# Nanobody mutations at a strand and helix site on ribosomal protein bS16

The site on small ribosomal subunit protein bS16 posed a mixed chemical problem. A short strand offered backbone hydrogen bonds amid acidic side chains and an arginine, while the neighboring helices presented small nonpolar groups beside polar amides. A binder had to accommodate both surfaces at once.

Target sequence: MIKLRLKRYGKKREASYRIVAMTSLSRREGRPLEELGFYNPRTDETRLDVPAIVRRLQQGAQPTRTVRNILQKANVFEQLKSRSNAEPNSSESEPEPVS

Starting nanobody: QVQLQESGGGLVAAGGSLRLSCAASGNTDNIYITGWYRQAPGKERELVASILSGGITSYADSVKGRFTISRDNAKNTVYLAMASLKPEDTAVYYCAASGNLTIKGGKYQFDKDAYWGQGTQVTVSS

In silico complex, binder last:
């Protein structure tokens, strides 16, 4: 199982976070599979690689509660919902792209 | 990777309407946000409208109620319908698109990795 979680980075009291994909069986210090974003609470800046996050979620990756809250605030789950429901009025259904 | 082509600009009388188009090509599956900026001579670029891939829209206060952003997924094209145009809307309008979402201070921003079109001139005569 793959998890999406925060990894702390930076100095004391100046911490910033990376959003990463990791296997749930890995040690916590293990190398992440993929870096997916960045959150700096000091500057109130969030950056998300949304296509990569969406791909991991579609593959069954499980966000921790903190990452889930970040993704909810950024409307990422609306992206997944809208992809399935927001097809054009066209009758054509295309296979999803192979990633 | 992604190319953006604006069209639909031109000269229009005050009170008139215009519809800009931004056609995207290339690896468009990775785009999450598309928006329109404008830049008048001697001014900084200003984000006037944005649309997320899920359809959520946002507008600058100066254009709210007059401009409408929309998307046609089948054509990979984003539109900016501009109505009740004023001379102060005169600017070069740029399309921007990104797969990365950046939020700072509660506002969407396009980052350094965004794709940009070449711009289309809109001139509103009095």
């Amino acid at each position: 199982m793959i998890k999406l979680r925060l990894k702390r980075y930076g100095k004391k009291r100046e911490a910033s976070y990376r959003i990463v994909a990791m296997t749930s069986l890995s040690r916590r210090e293990g190398r992440p599979l993929e870096e997916l974003g960045f959150y700096n609470p000091r500057t109130d800046e969030t950056r998300l690689d949304v296509p990569a996050i969406v791909r991991r979620l579609q593959q069954g990756a499980q966000p921790t509660r903190t990452v889930r809250n970040i993704l909810q605030k950024a409307n990422v789950f609306e992206q997944l919902k809208s992809r399935s429901n927001a097809e054009p009025n066209s009758s054509e259904s295309e296979p999803e792209p192979v990633s | 990777q992604v190319q953006l082509q604006e069209s639909g600009g031109g000269l229009v009388a005050a009170g008139g309407s215009l519809r800009l188009s931004c056609a995207a090509s290339g690896n468009t599956d990775n785009i999450y946000i598309t928006g329109w900026y404008r830049q008048a001579p001697g001014k900084e670029r200003e984000l006037v409208a944005s649309i997320l891939s899920g359809g959520i829209t946002s507008y600058a206060d100066s254009v709210k109620g007059r401009f409408t952003i929309s998307r046609d997924n089948a054509k990979n094209t984003v539109y900016l319908a501009m109505a009740s145009l004023k001379p102060e809307d005169t600017a070069v309008y740029y399309c921007a698109a990104s797969g990365n979402l950046t939020i700072k201070g509660g506002k969407y921003q396009f980052d350094k990795d965004a794709y940009w079109g070449q711009g289309t001139q809109v001139t509103v005569s009095s």

All structures and effects described here came from structure prediction, not measurement, and may not reflect real binding. Residues were numbered sequentially along each chain, without an antibody numbering scheme. Every mutation was in the binder, and each candidate was compared with the parent sequence, the best design up to that point.

In the starting model, binder G99, L101 and I103 in CDR3 formed backbone hydrogen bonds with target V50, L48 and T46, respectively. Binder D111 and D113 made salt bridges to target R47, and CDR1 and CDR2 met the helices.

## CDR3 and the target strand

L101E was predicted to bind more loosely than the parent sequence. The leucine had packed against target A74. Glutamate kept the backbone bond to target L48 but lay against target V50 instead, suggesting that a carboxylate was poorly suited to these nonpolar surroundings.

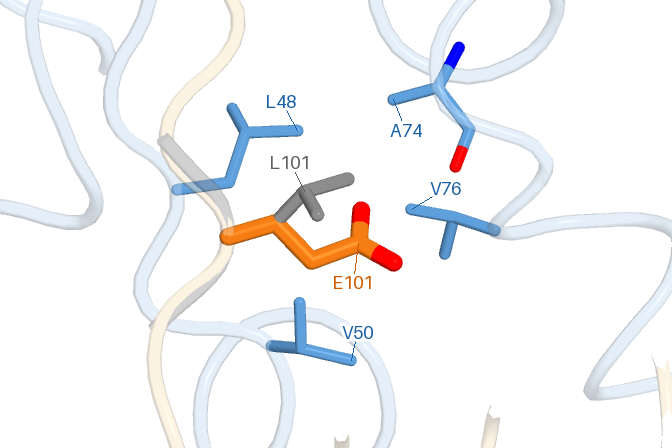
L101E is shown with target L48, V50, A74 and V76, with the old side chain in gray, the new one in orange and target residues in blue. Each close-up shows one of several predicted models, with close polar atoms joined by dashes; only those that persist from model to model count as bonds in the text.

L101W, at the same position, was expected to weaken binding. The model could not place this candidate reliably, so its contacts were unknown. The rigid indole may have been too large for the space leucine filled between the target strand and A74.

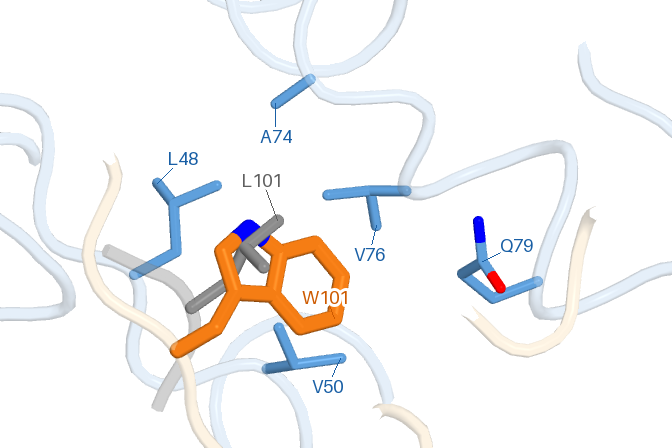
L101W is shown with target L48, V50, A74, V76 and Q79.

The F110P variant's predicted grip on the target was tighter than before, and it became the parent sequence. Neither residue made a persistent target contact, although binder K112 now packed against target R47. Proline restricts the backbone and may have steadied CDR3, but the contacts alone did not establish a cause.

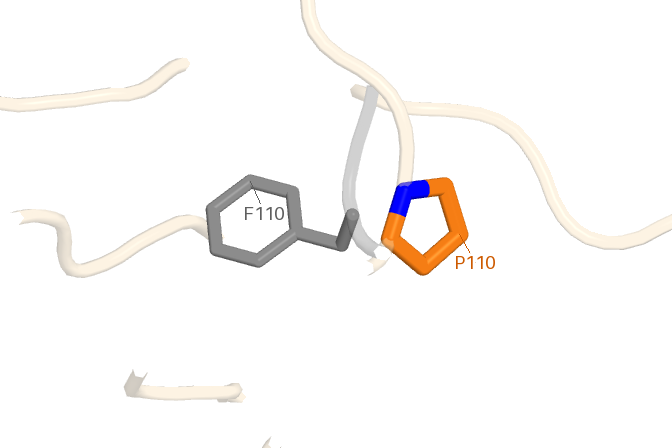
F110P is shown with no target residue close enough to be drawn.

The computed effect of T102D+G105H on binding was strongly negative. Binder T102 had only grazed target E45, T46 and R47, and aspartate made no firmer contact. Binder G105 had shared a backbone bond with target D44, whereas histidine made no lasting contact. An added carboxylate near target E45 may have been unfavorable, but the two mutations were not separated.

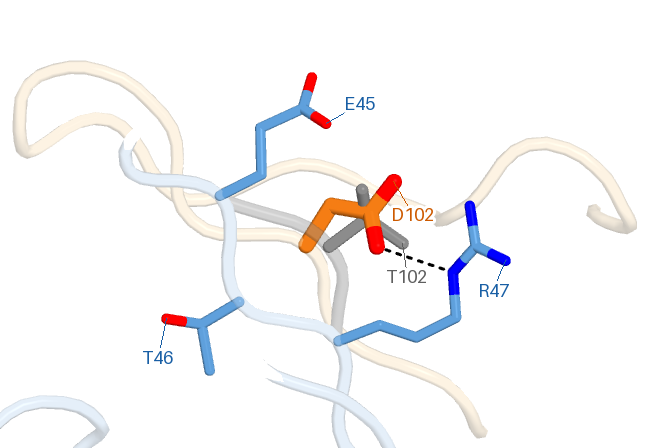
T102D is shown with target E45, T46 and R47.

With K112E, the parent sequence was expected to remain the better binder. The lysine had packed against target R47 despite their like charges. Glutamate scarcely reached that arginine, and the salt bridge from binder D113 and the backbone bond from binder G105 were lost. Lysine may have helped organize the neighboring aspartates, a role another acid could not fill.

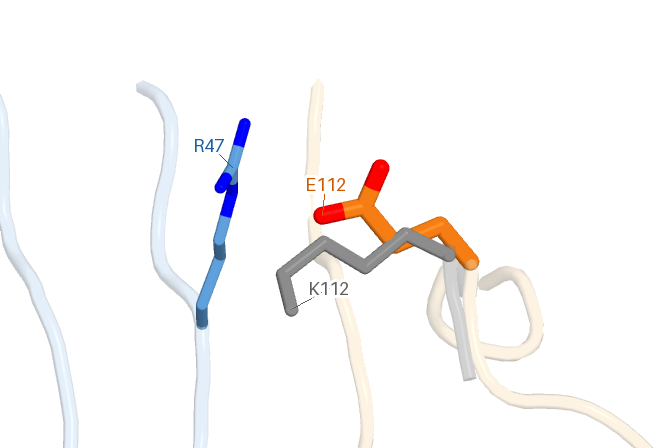
K112E is shown with target R47.

## CDR1 and the CDR3 turn

N30F+G106R was modelled as a looser binder than the parent sequence. Phenylalanine packed on target P51 as asparagine had, while arginine lost the glycine's marginal contact with target D44 and formed no salt bridge. The binder shifted, and packing against target R47 and L48 was partly lost. Either larger side chain could have prompted the movement.

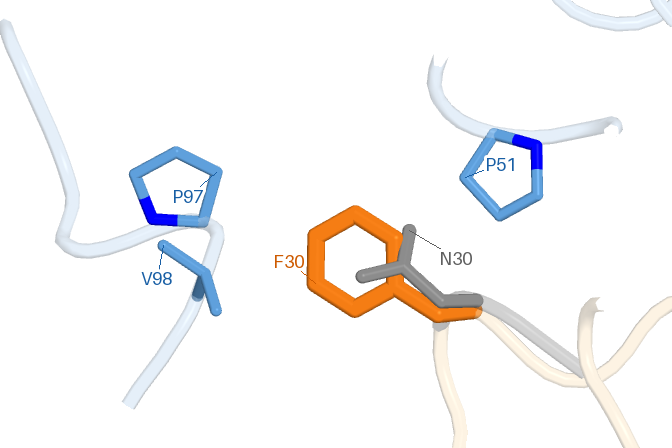
N30F is shown with target P51, P97 and V98, with the old binder laid onto the new pose.

Y32S+G105H was predicted to strengthen binding and was carried forward alongside F110P. Serine kept the tyrosine's packing on target V50 but gave up its contacts with target Q79 and A74. Histidine retained the backbone bond to target D44 and added another hydrogen bond to it, using a side chain that glycine lacks.

Binder Y108 now bonded to the backbone of target A74, possibly taking over from the departed tyrosine, and binder L101 moved its packing from target L48 and A74 to V50. Neither mutation could be credited alone, and the histidine's lack of contact alongside T102D suggested that its role depended on context.

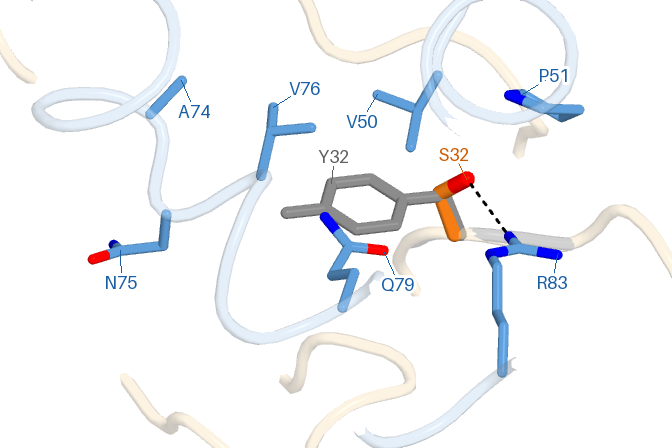
Y32S is shown with nearby target residues, including V50, A74 and Q79.

## The strand-pairing segment of CDR3

The I103Q variant's modelled hold on the target was looser than the new parent's. Glutamine preserved the backbone bond to target T46 and added a hydrogen bond and packing there, but abandoned the isoleucine's packing on target A74. Binder Y108 also lost its bond to target N75. The extra polar contact apparently did not repay the loss of a nonpolar link between strand and helix.

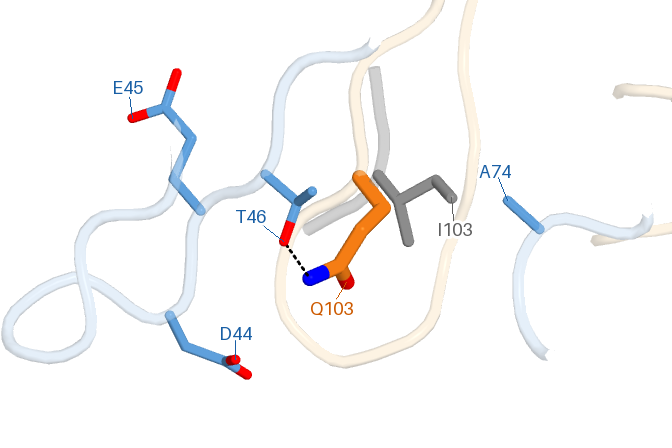
I103Q is shown with target D44, E45, T46 and A74.

G99D+L101A had a strongly negative predicted effect, and no dependable pose emerged. In the parent, binder G99 had lightly touched target L48, V50 and P51, and binder L101 had packed on target V50. Introducing charge beside these nonpolar residues and trimming away the leucine were both plausible causes.

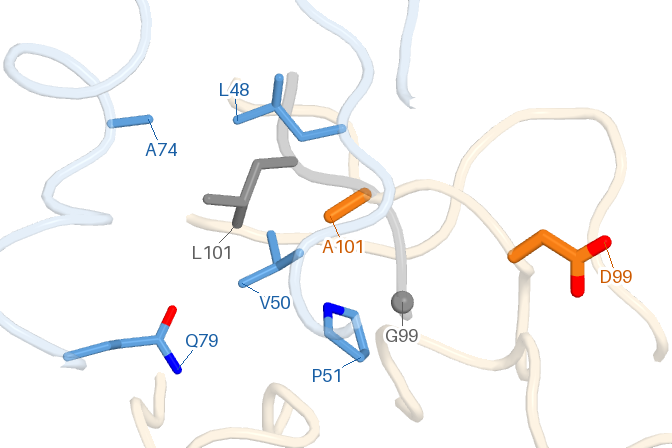
G99D+L101A is shown with target L48, V50, P51, A74 and Q79.

## The returning side of CDR3

Against T102A+Y108D, the parent sequence was expected to be much the better binder. Alanine, like threonine, only brushed the target strand. Aspartate kept the tyrosine's hydrogen bond to target N75 but lost the one to the A74 backbone, whose carbonyl needs a donor that a carboxylate cannot supply. Binder H105 also lost its backbone bond to target D44. The share due to each mutation was unresolved.

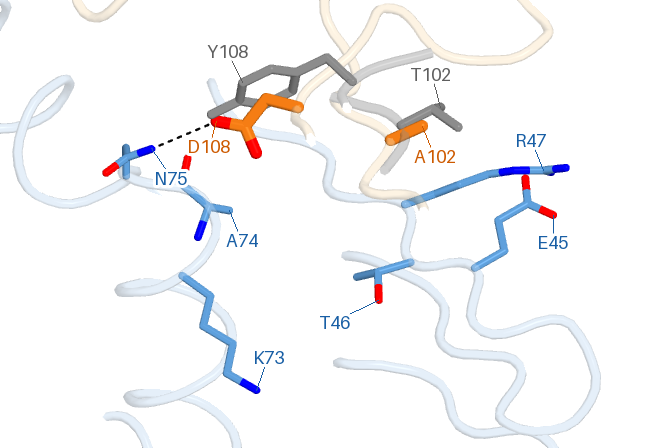
T102A+Y108D is shown with target E45, T46, R47, K73, A74 and N75.

Y108I on its own was computed to bind far more loosely. Isoleucine made neither of the tyrosine's hydrogen bonds and only skimmed target K73 and A74, and the backbone bond from binder H105 again disappeared. Both replacements were consistent with a need for tyrosine's reach and hydroxyl group, which may also have supported the adjacent turn.

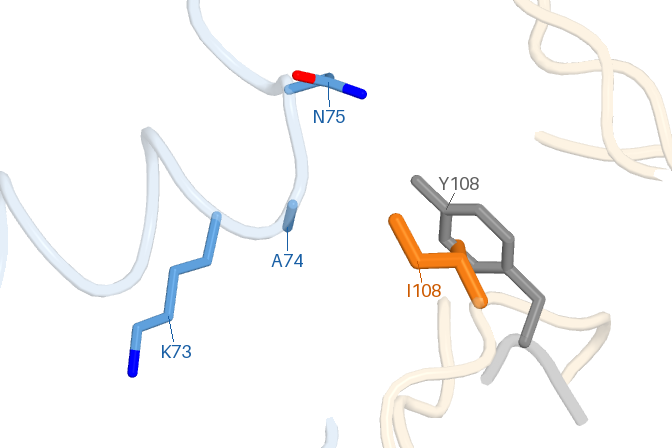
Y108I is shown with target K73, A74 and N75.

D111L was predicted to weaken binding greatly. The aspartate's salt bridge to target R47 vanished, leucine found no stable contact, and binder K112 stopped packing on that arginine. Although binder G99 regained a backbone bond to target V50, the charge pair appeared to matter much more.

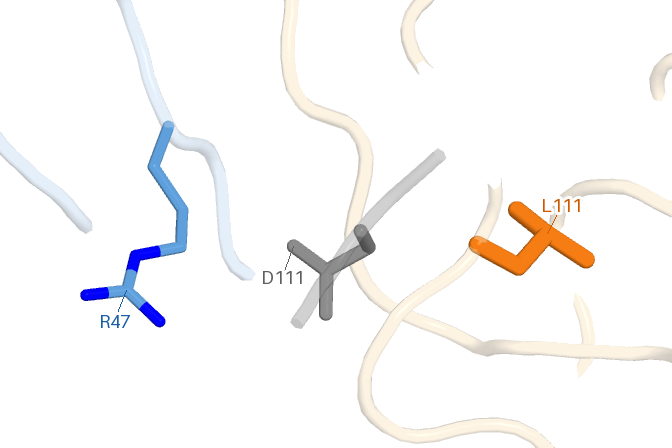
D111L is shown with target R47.

## The contacts around target V50 and R47

The S32P+I56V variant's computed grip was far looser than before. Proline still packed on target V50, but binder Y108 lost its bond to the A74 backbone. In CDR2, isoleucine had packed on target N75 and E78, whereas the shorter valine hardly reached N75. Lost packing, a constrained CDR1 backbone or both could have been responsible.

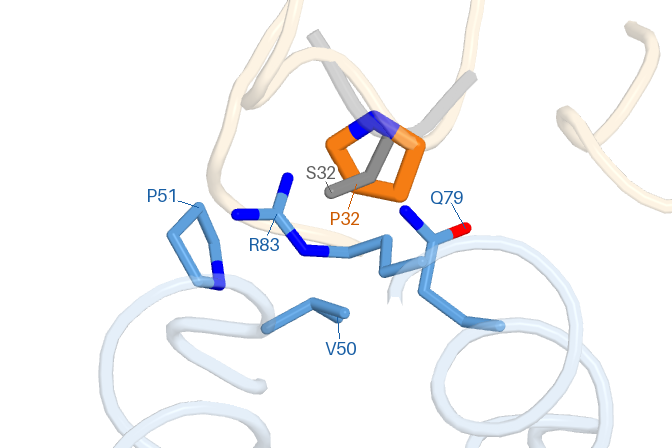
S32P is shown with target V50, P51, Q79 and R83.

The predicted effect of S32Y+N100D was strongly negative. The restored tyrosine regained packing on target Q79, but neither it nor binder Y108 bonded to the A74 backbone, and binder H105 lost its backbone bond. Binder N100 had packed on target R47 and L48, whereas aspartate lay against L48 and the like-charged D49. Repulsion was plausible, so this candidate did not isolate the value of serine at position 32.

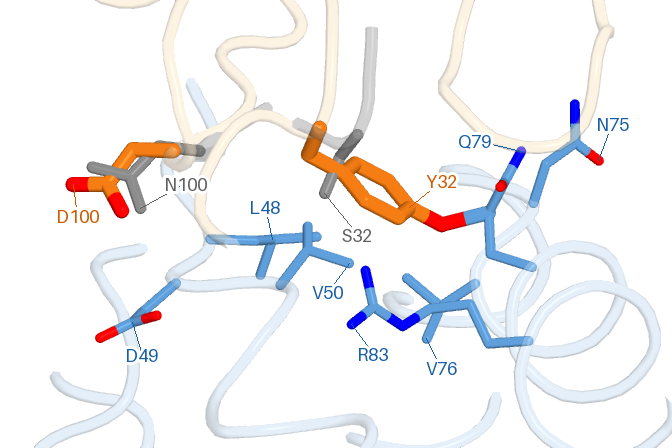
S32Y+N100D is shown with nearby target residues, including L48, D49, V50 and Q79.

With N100Y, the parent sequence was expected to stay ahead. Tyrosine extended the asparagine's packing to target D49, but binder K112 lost its packing on target R47 and binder Y108 its bond to A74. The larger ring may have disturbed the loop more than its added contact was worth.

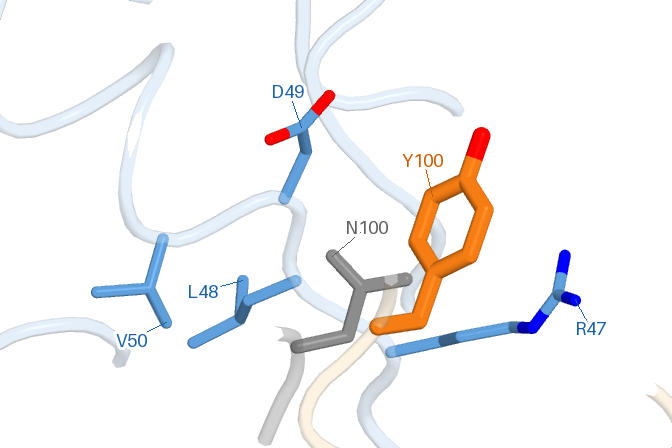
N100Y is shown with target R47, L48, D49 and V50.

S32L was expected to bind far more loosely than the parent sequence. Serine had rested against target V50, and with leucine the complex could not be modelled with confidence. Size alone was an inadequate explanation, since tyrosine had fitted in earlier models. Leucine's branched shape or lack of a hydroxyl may have mattered.

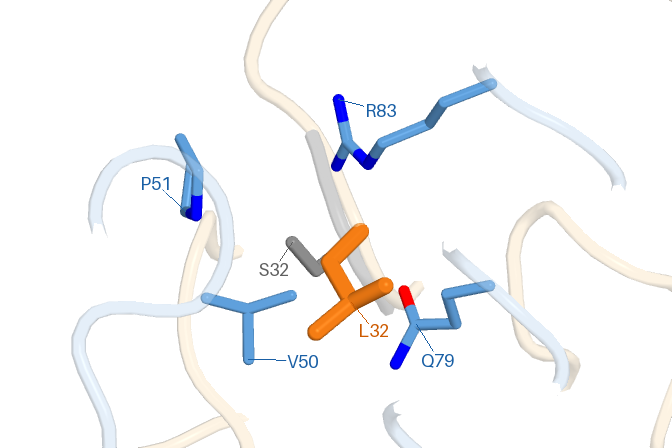
S32L is shown with target V50, P51, Q79 and R83, with the variant laid onto the earlier design's pose.

K112W was predicted to weaken binding. Tryptophan made only glancing contact with target R47, where lysine had packed, and binder Y108 exchanged its bonds to target A74 and N75 for one to the K73 backbone. As with glutamate, removing the like charge brought no benefit, suggesting that lysine helped maintain the loop's arrangement.

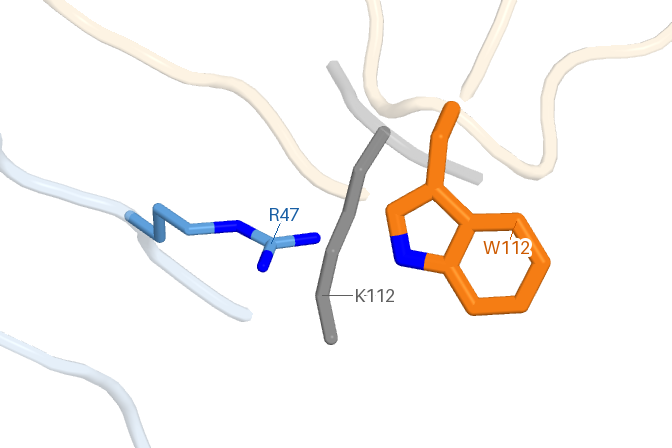
K112W is shown with target R47.

## The whole interface

The best design combined Y32S, G105H and F110P. It was predicted to bind far better than the starting nanobody, and its interface was modelled with confidence.

Final nanobody: QVQLQESGGGLVAAGGSLRLSCAASGNTDNISITGWYRQAPGKERELVASILSGGITSYADSVKGRFTISRDNAKNTVYLAMASLKPEDTAVYYCAASGNLTIKHGKYQPDKDAYWGQGTQVTVSS

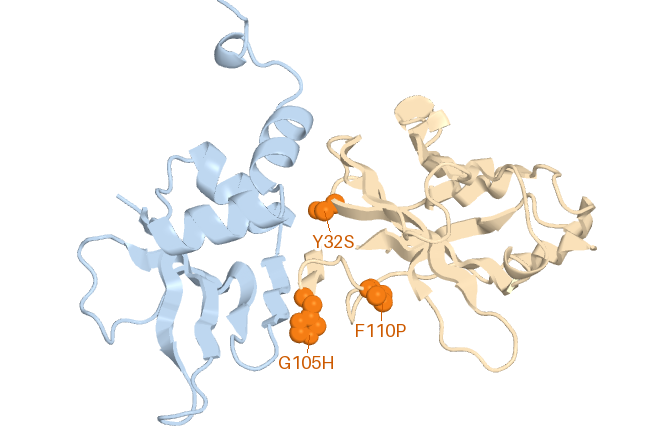
The final complex is shown with the target in pale blue, the binder in pale orange and the side chains that differ from the start as orange spheres.

The predictions favored a CDR3 that paired with the target strand through the backbones of binder positions 101, 103 and 105. Medium-sized aliphatic side chains suited 101 and 103, against target V50 and A74. Tyrosine at binder 108 engaged target A74 and N75, while aspartates at binder 111 and 113 paired with target R47, beside a lysine at 112. Proline was preferred to phenylalanine at 110, and serine at 32 and histidine at 105 were favored as a pair. Binder N100, and I56 against target N75 and E78, were best retained.

The predictions disfavored charge or a large ring at binder 101, glutamine at 103, leucine at 32, and replacement of Y108, D111 or K112. Added acids at binder 99, 100 and 102 were also suspect, although each was tested only with a second mutation. Extra local contacts were generally not favored when they cost the existing links to the target's strand and helices.